Side-chain swaps in a minibinder against RimM

The binder covered a surface of strands and loops on the bacterial ribosome maturation factor RimM, along with the target's C-terminal tail. Its 64 residues formed three helices and a short closing strand.

Target sequence: MSVFNDYDELTWVATIVGAHGIKGAVRVKYFTDTPDYYLNVELFFLESERQLQSLKVLQIRPTKSGWIVLFEEIDSRTAAEKLKSCRLLLPDDQLRPLESSEVFVHQLIGCSVEDKNGRFLGEISDVLETGANNVYEVRNGKISFMIPDVPHVVLELDVDSRRMKIDPLPGLIEETAPESNVTL

Starting binder: SEELFRRAKRIAIENGIPPEDAKKILWAMRVLMGYIDDEELLISMLNNLIKDFKAGGPLQPIKR

Folding the sequences together gives this model.
């Protein structure tokens, strides 16, 4: 499998945090809110130092804090220990299906943000979840600003075309402080 | 209010969020405070931002 920068079809779903036992199993921290959906996964892609390889899942089981995964290709504790901090990825079509009102954060990152006149303002670089009105960070070069997902500000979001249209209140973009001005 | 923002800073620090990582959270809170007057809701949103920072990852769905 060749190394490439195209992760648009693969999504980072978990990170290996250490070895488990002596047969080569690993402890895994997942990022999904529905971990039981993935207990029948047959293959993960492993990303290590910009290399990508497929690993066949022999066993995956839930724990209180994650998964224990045994891979066919990893058959010793020494080999498993070398995988610490490696990322596990799945193709996008193997992620749990979303309800019509849901989007994954990774689908929003990189979306083009425009004002109501079609002027490009930047791309979404981060999504901040509040449990209510979310906030999107938008970046254009060295300039960034925050967009609250409130009525009259976020007009459209089209995940398939990767576009968001906004109508920022006067001063919203000019009110964004350079990141150096937010201190603790 | 500035008192609410100072409270938000204190909460982020008490939850172990490093200052550099907390600045995004506090920036978002300042933006939200411009649109939302309900202090109890704002604190609830802050606590969720702190939880999401610790959880991380692209598989977490959000409602649109």
């Amino acid at each position: 499998m060749s190394v490439f920068n195209d992760y648009d079809e693969l999504t980072w779903v978990a990170t290996i945090v250490g070895a488990h036992g002596i047969k080569g199993a690993v402890r895994v921290k997942y990022f999904t809110d529905t971990p039981d959906y993935y207990l029948n996964v047959e293959l993960f892609f492993l990303e290590s130092e910009r290399q990508l390889q497929s690993l066949k899942v022999l066993q995956i089981r839930p724990t209180k804090s994650g998964w224990i995964v045994l891979f066919e290709e990893i058959d010793s504790r020494t080999a498993a220990e070398k995988l610490k901090s490696c990322r596990l990825l799945l193709p996008d079509d193997q992620l749990r299906p979303l309800e019509s009102s849901e989007v994954f954060v990774h689908q929003l990152i990189g979306c083009s943000v425009e004002d109501k006149n079609g002027r490009f303002l930047g791309e979404i670089s981060d999504v901040l979840e509040t449990g209510a009105n979310n906030v999107y960070e938008v970046r254009n070069g060295k300039i960034s600003f925050m967009i609250p997902d409130v009525p009259h500000v976020v007009l459209e979001l089209d995940v398939d075309s990767r576009r968001m249209k906004i109508d920022p209140l006067p001063g919203l973009i000019e009110e964004t402080a350079p990141e150096s001005n937010v201190t603790l | 209010s500035e008192e609410l923002f100072r409270r938000a800073k204190r909460i982020a620090i008490e939850n172990g969020i490093p200052p550099e990582d907390a600045k995004k959270i506090l920036w978002a809170m300042r933006v939200l405070m411009g649109y939302i007057d309900d202090e109890e809701l704002l604190i609830s949103m802050l606590n969720n931002l702190i939880k999401d920072f610790k959880a991380g990852g692209p598989l977490q769905p959000i409602k649109r």

All structures, and every verdict on binding, were computed rather than measured. At the start, binder helix 2 lay across target Val135, Met146 and Pro148, helix 3 followed target residues 128 to 133, and the closing strand paired with target Val103. Each variant was built on the incumbent, the best design so far, and compared with it.

1. Lys24Met/Arg64Ile was evaluated, and the predicted effect on binding was neutral. In helix 2, Met24 traded salt bridges with target Asp126 and Glu137 for packing against Met146. At the binder's C-terminus, Ile64 lost the bridge to target Asp149, kept the backbone hydrogen bond to Ser101 and reached Val103. New nonpolar contact may have offset the lost charge pairs. Neither swap was kept.

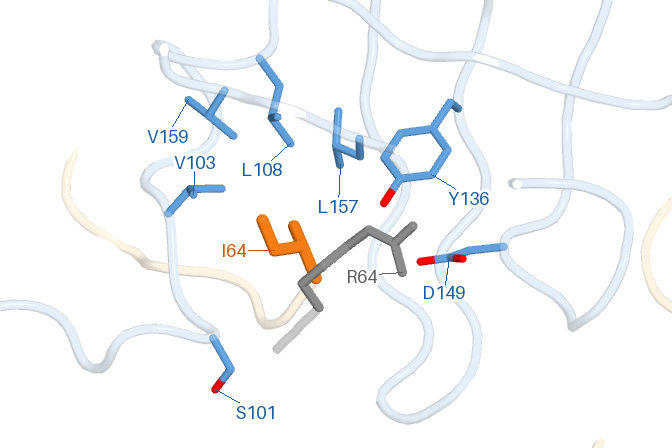
Arg64Ile, with the old side chain in gray, the new one in orange and target residues, including Ser101, Val103, Asp149 and Leu157, in blue. In every panel, a dashed line is a polar contact in that particular model; a bond that most other predictions lack is treated as absent in the text.

2. Pro19Arg/Leu41Gln probably left binding just as tight, according to the prediction. Arg19 in helix 2 rested against target Leu184, which proline had only grazed, while position 41 in helix 3 stayed at the fringe near target Ala132. Both sites seemed peripheral, and the incumbent stood.

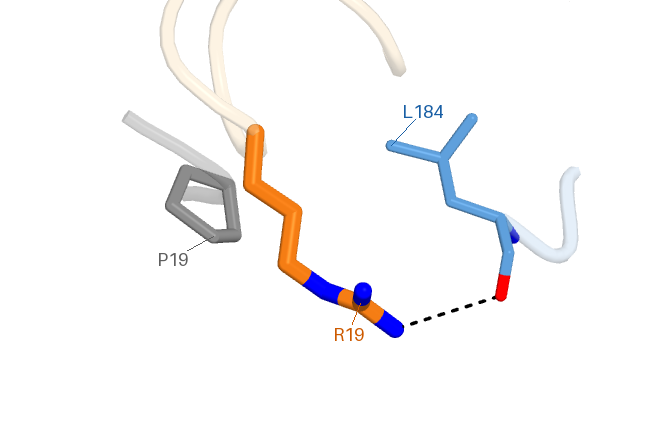
Pro19Arg beside target Leu184.

3. Relative to the incumbent, Leu49Ile/Pro61Arg made a better predicted binder. In the closing strand, Arg61 kept proline's contacts, added salt bridges with target Asp33 and Glu102, and reached Leu98 and Arg96. The acidic partners plausibly outweighed the like charge of target Arg96. Ile49 in helix 3 stayed against target Leu128 and Thr130 and exchanged packing with Glu129 for a backbone hydrogen bond. The two effects could not be separated here, and both swaps were carried forward.

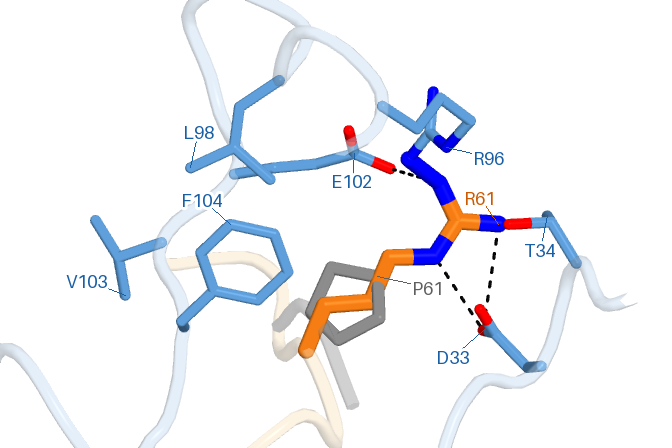
Pro61Arg among target Asp33, Arg96, Leu98, Glu102 and Phe104.

4. Val31Ile/Ile49Phe, placed in the incumbent, shifted predicted binding sharply for the worse. Val31 in helix 2 had sat against target Met146 and Pro148, and Ile49 against target Leu128 and Thr130. The variant could not be placed reliably on the target, so there were no new contacts to read. Crowding by either larger side chain was a possible cause, and both were dropped.

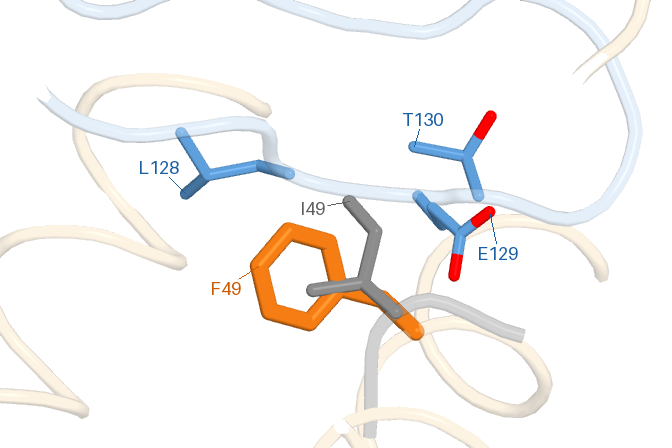
Ile49Phe with target Leu128, Glu129 and Thr130.

5. Next came Leu26Asn/Met45Tyr. It hurt predicted binding and was discarded. Tyr45 in helix 3 retained methionine's contacts with target Thr130, Ala132 and Asn133 and added a hydrogen bond to the last. In helix 2, polar Asn26 gave up leucine's packing against target Val182, and binder Lys9, Ala22 and Lys23 also lost contacts with the target's tail. That loosening may have been the cost, though neither swap was tested alone.

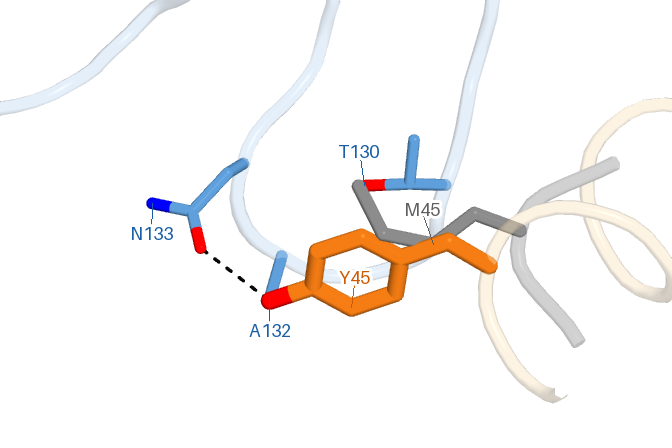
Met45Tyr beside target Thr130, Ala132 and Asn133.

6. Gln60Asn was evaluated, and the computed call was neutral. This loop position kept its backbone hydrogen bond with target Val105 and gained hydrogen bonds to target Asp33 and Glu129, while binder Pro58 left target Trp12. The added polar contacts brought no clear advantage, and the swap was not retained.

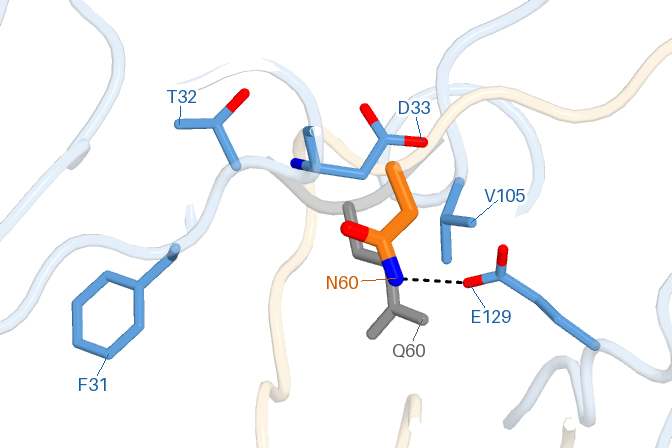
Gln60Asn near target Asp33, Val105 and Glu129.

7. Met45Glu probably left the binder holding less tightly, as modelled. Glu45 hydrogen-bonded to target Thr130 and the Asn133 backbone but lost methionine's packing against Ala132 and Asn133. Binder Val31 also parted from target Met146. A carboxylate is costly to withdraw from water, and the new bonds may not have repaid that cost. Met45 stayed.

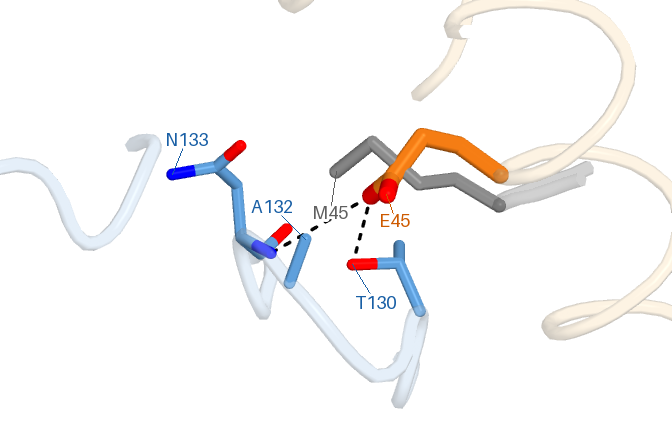
Met45Glu beside target Thr130, Ala132 and Asn133.

8. Compared with the incumbent, Ala22Met made a poorer predicted binder. Alanine in helix 2 had nestled against target Leu184, whereas methionine found no lasting partner, and binder Lys9 lost its hydrogen bond to the target Thr183 backbone. The longer side chain may have displaced the tail. Ala22 was kept.

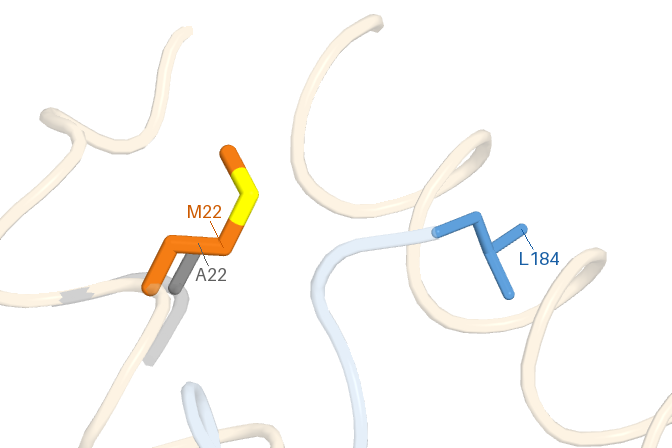
Ala22Met with target Leu184.

9. Pro19Ala, placed in the incumbent, left predicted binding where it was. Both residues only brushed target Leu184, which, together with the earlier arginine, suggested a tolerant position. The incumbent was unchanged.

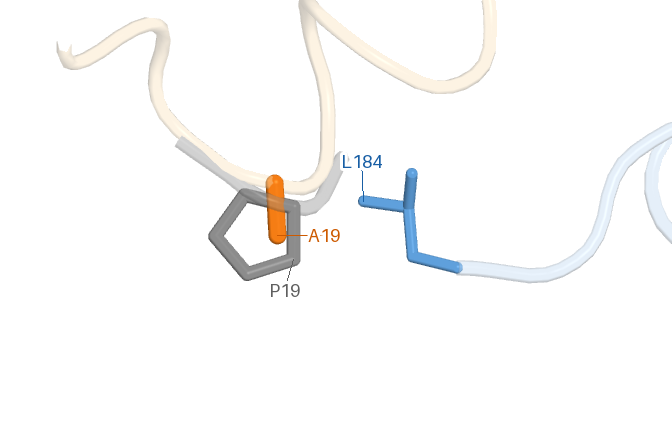
Pro19Ala near target Leu184.

10. Next came Ile49Asn/Ile62Gln. It weakened predicted binding and was rejected. Asn49 lost isoleucine's packing against target Leu128 and scarcely reached Thr130. In the closing strand, Gln62 kept the backbone pairing with target Val103 and hydrogen-bonded to Asn134, but no longer packed against Val103. The binder shifted and shed several tail contacts. Polar amides seemed a poor replacement for hydrocarbon at one or both sites.

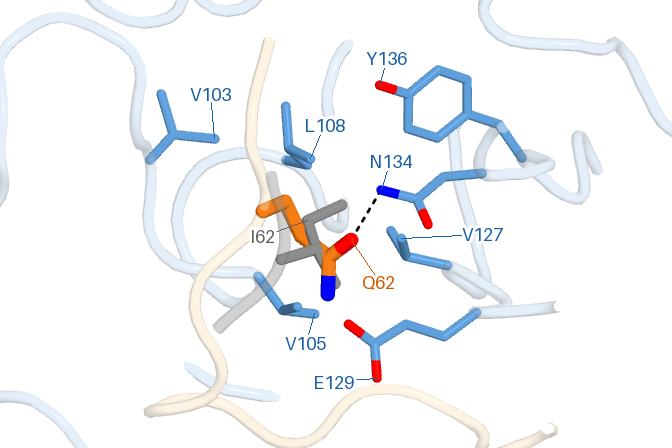
Ile62Gln among target Val103, Val105, Leu108, Val127 and Asn134.

11. Ala28Ile/Arg64Asn was evaluated, and the computed call was unfavorable. Position 28 in helix 2 moved from target Val135 to Met146, while Asn64 lost the backbone bond to target Ser101 and the contact with Leu157. The binder settled differently, and its Lys24 lost both salt bridges. Added bulk under the helix or release of the C-terminus could have been responsible. Neither swap was kept.

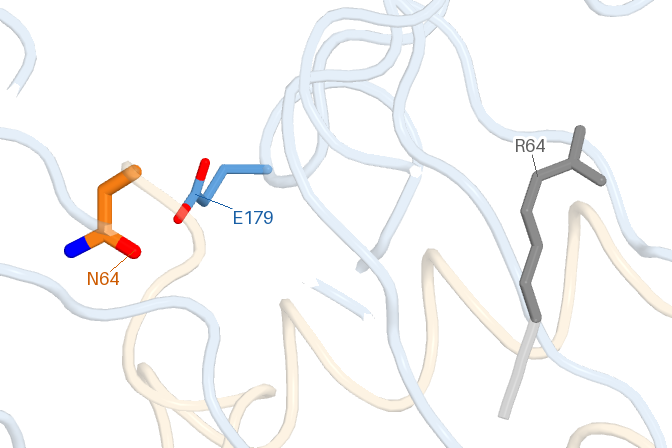
Arg64Asn near target Glu179, with the old binder laid onto the new pose.

12. Ala22Tyr/Lys24Ser was expected to leave binding less tight, and the incumbent stood. Tyr22, like methionine before it, lost target Leu184, and other tail contacts went too. Ser24 gave up the salt bridges with target Asp126 and Glu137 and hardly reached Met146, so it lacked the packing that may have compensated in Met24. Either swap could have contributed.

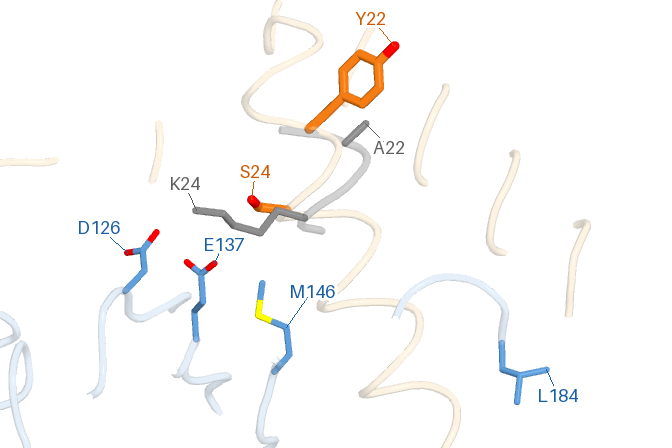
Lys24Ser and Ala22Tyr with target Asp126, Glu137, Met146 and Leu184.

13. Relative to the incumbent, Leu59Gln/Gln60Asn made a better predicted binder. In the loop before the closing strand, Gln59 left leucine's largely nonpolar site, which included target Val13, Phe31, Leu95 and Phe104, for Thr11. Asn60 kept the backbone bond with target Val105. Binder Arg61 gained a hydrogen bond to the target Arg96 backbone but lost its bridge to Asp33. These contacts did not readily explain the gain. Since Gln60Asn alone had been neutral, Gln59 or the combination appeared responsible. Both were carried forward.

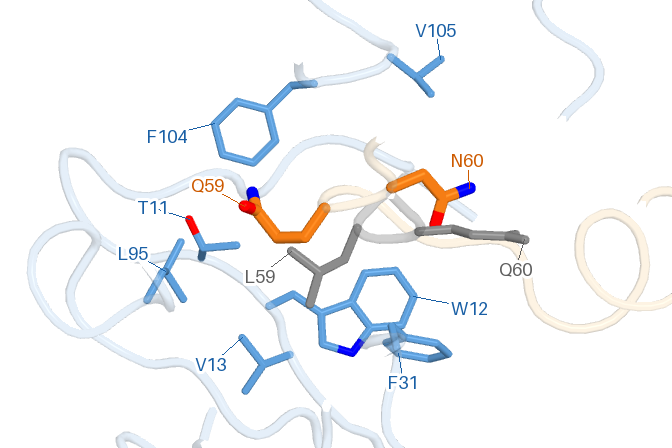
Leu59Gln and Gln60Asn with target Thr11, Val13, Phe31, Leu95, Phe104 and Val105.

14. Met45Leu/Ala55Pro, placed in the incumbent, shifted predicted binding strongly for the worse. Leu45 held target Thr130 but lost Ala132 and Asn133, and binder Ile49 came away from target Leu128. Position 55 made little contact either way, but proline lacks a backbone amide hydrogen and may have distorted helix 3. The causes could not be separated, and both swaps were dropped.

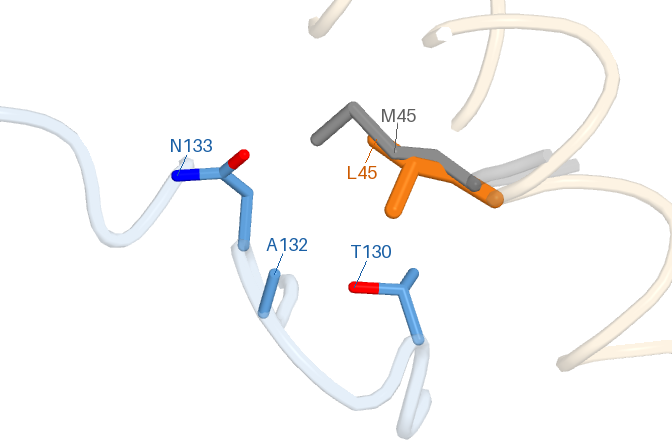
Met45Leu with target Thr130, Ala132 and Asn133.

15. Next came Ile49Leu. It helped predicted binding and was kept, restoring the starting residue. Leu49 still lay against target Leu128 and Thr130, without the backbone bond to Glu129. Binder Lys24, Ala28 and Ile36 gained contacts with target Leu128, Met146 and Asn133 respectively, although binder Gln59 left target Thr11 and binder Arg61 left target Leu98. Leucine suits a helix better than β-branched isoleucine and may have seated the helices better. In hindsight, Arg61 probably drove the gain in variant 3, though the background had since changed.

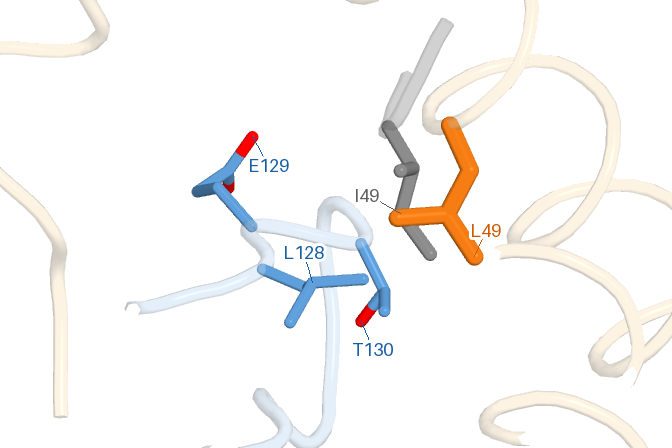
Ile49Leu beside target Leu128, Glu129 and Thr130.

The best design was variant 15, which differed from the start by Leu59Gln/Gln60Asn/Pro61Arg. It was predicted to bind far better than the start, with a confidently modelled interface.

Final binder: SEELFRRAKRIAIENGIPPEDAKKILWAMRVLMGYIDDEELLISMLNNLIKDFKAGGPQNRIKR

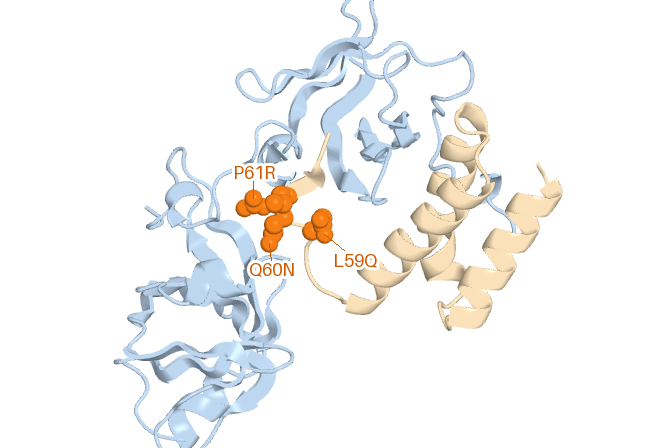
The whole final complex, with the target in pale blue, the binder in pale orange and the side chains that differ from the start as orange spheres.

The predictions favored a nonpolar helix 2 face, with binder Trp27, Ala28, Val31, Leu32 and Tyr35 over the target patch around Val135, Met146 and Pro148, although positions 27, 32 and 35 were never varied. Alongside it, they favored a long side chain at binder position 24, and small Ala22 and nonpolar Leu26 near the target's tail. On helix 3, flexible Met45 and Leu49 best suited target residues 128 to 133. Toward the binder's C-terminus, the preference was for polar Gln59 with Asn60, arginine at 61 near target Glu102, nonpolar Ile62, and intact backbone pairing with target Ser101, Val103 and Val105. The clearest things to avoid in the binder were bulk at 22 and a negative charge at 45. Larger residues at 28, 31 or 49, short polar ones at 24, 26, 49 or 64, glutamine at 62, leucine or tyrosine at 45, and proline at 55 were also disfavored, but were tested only in pairs.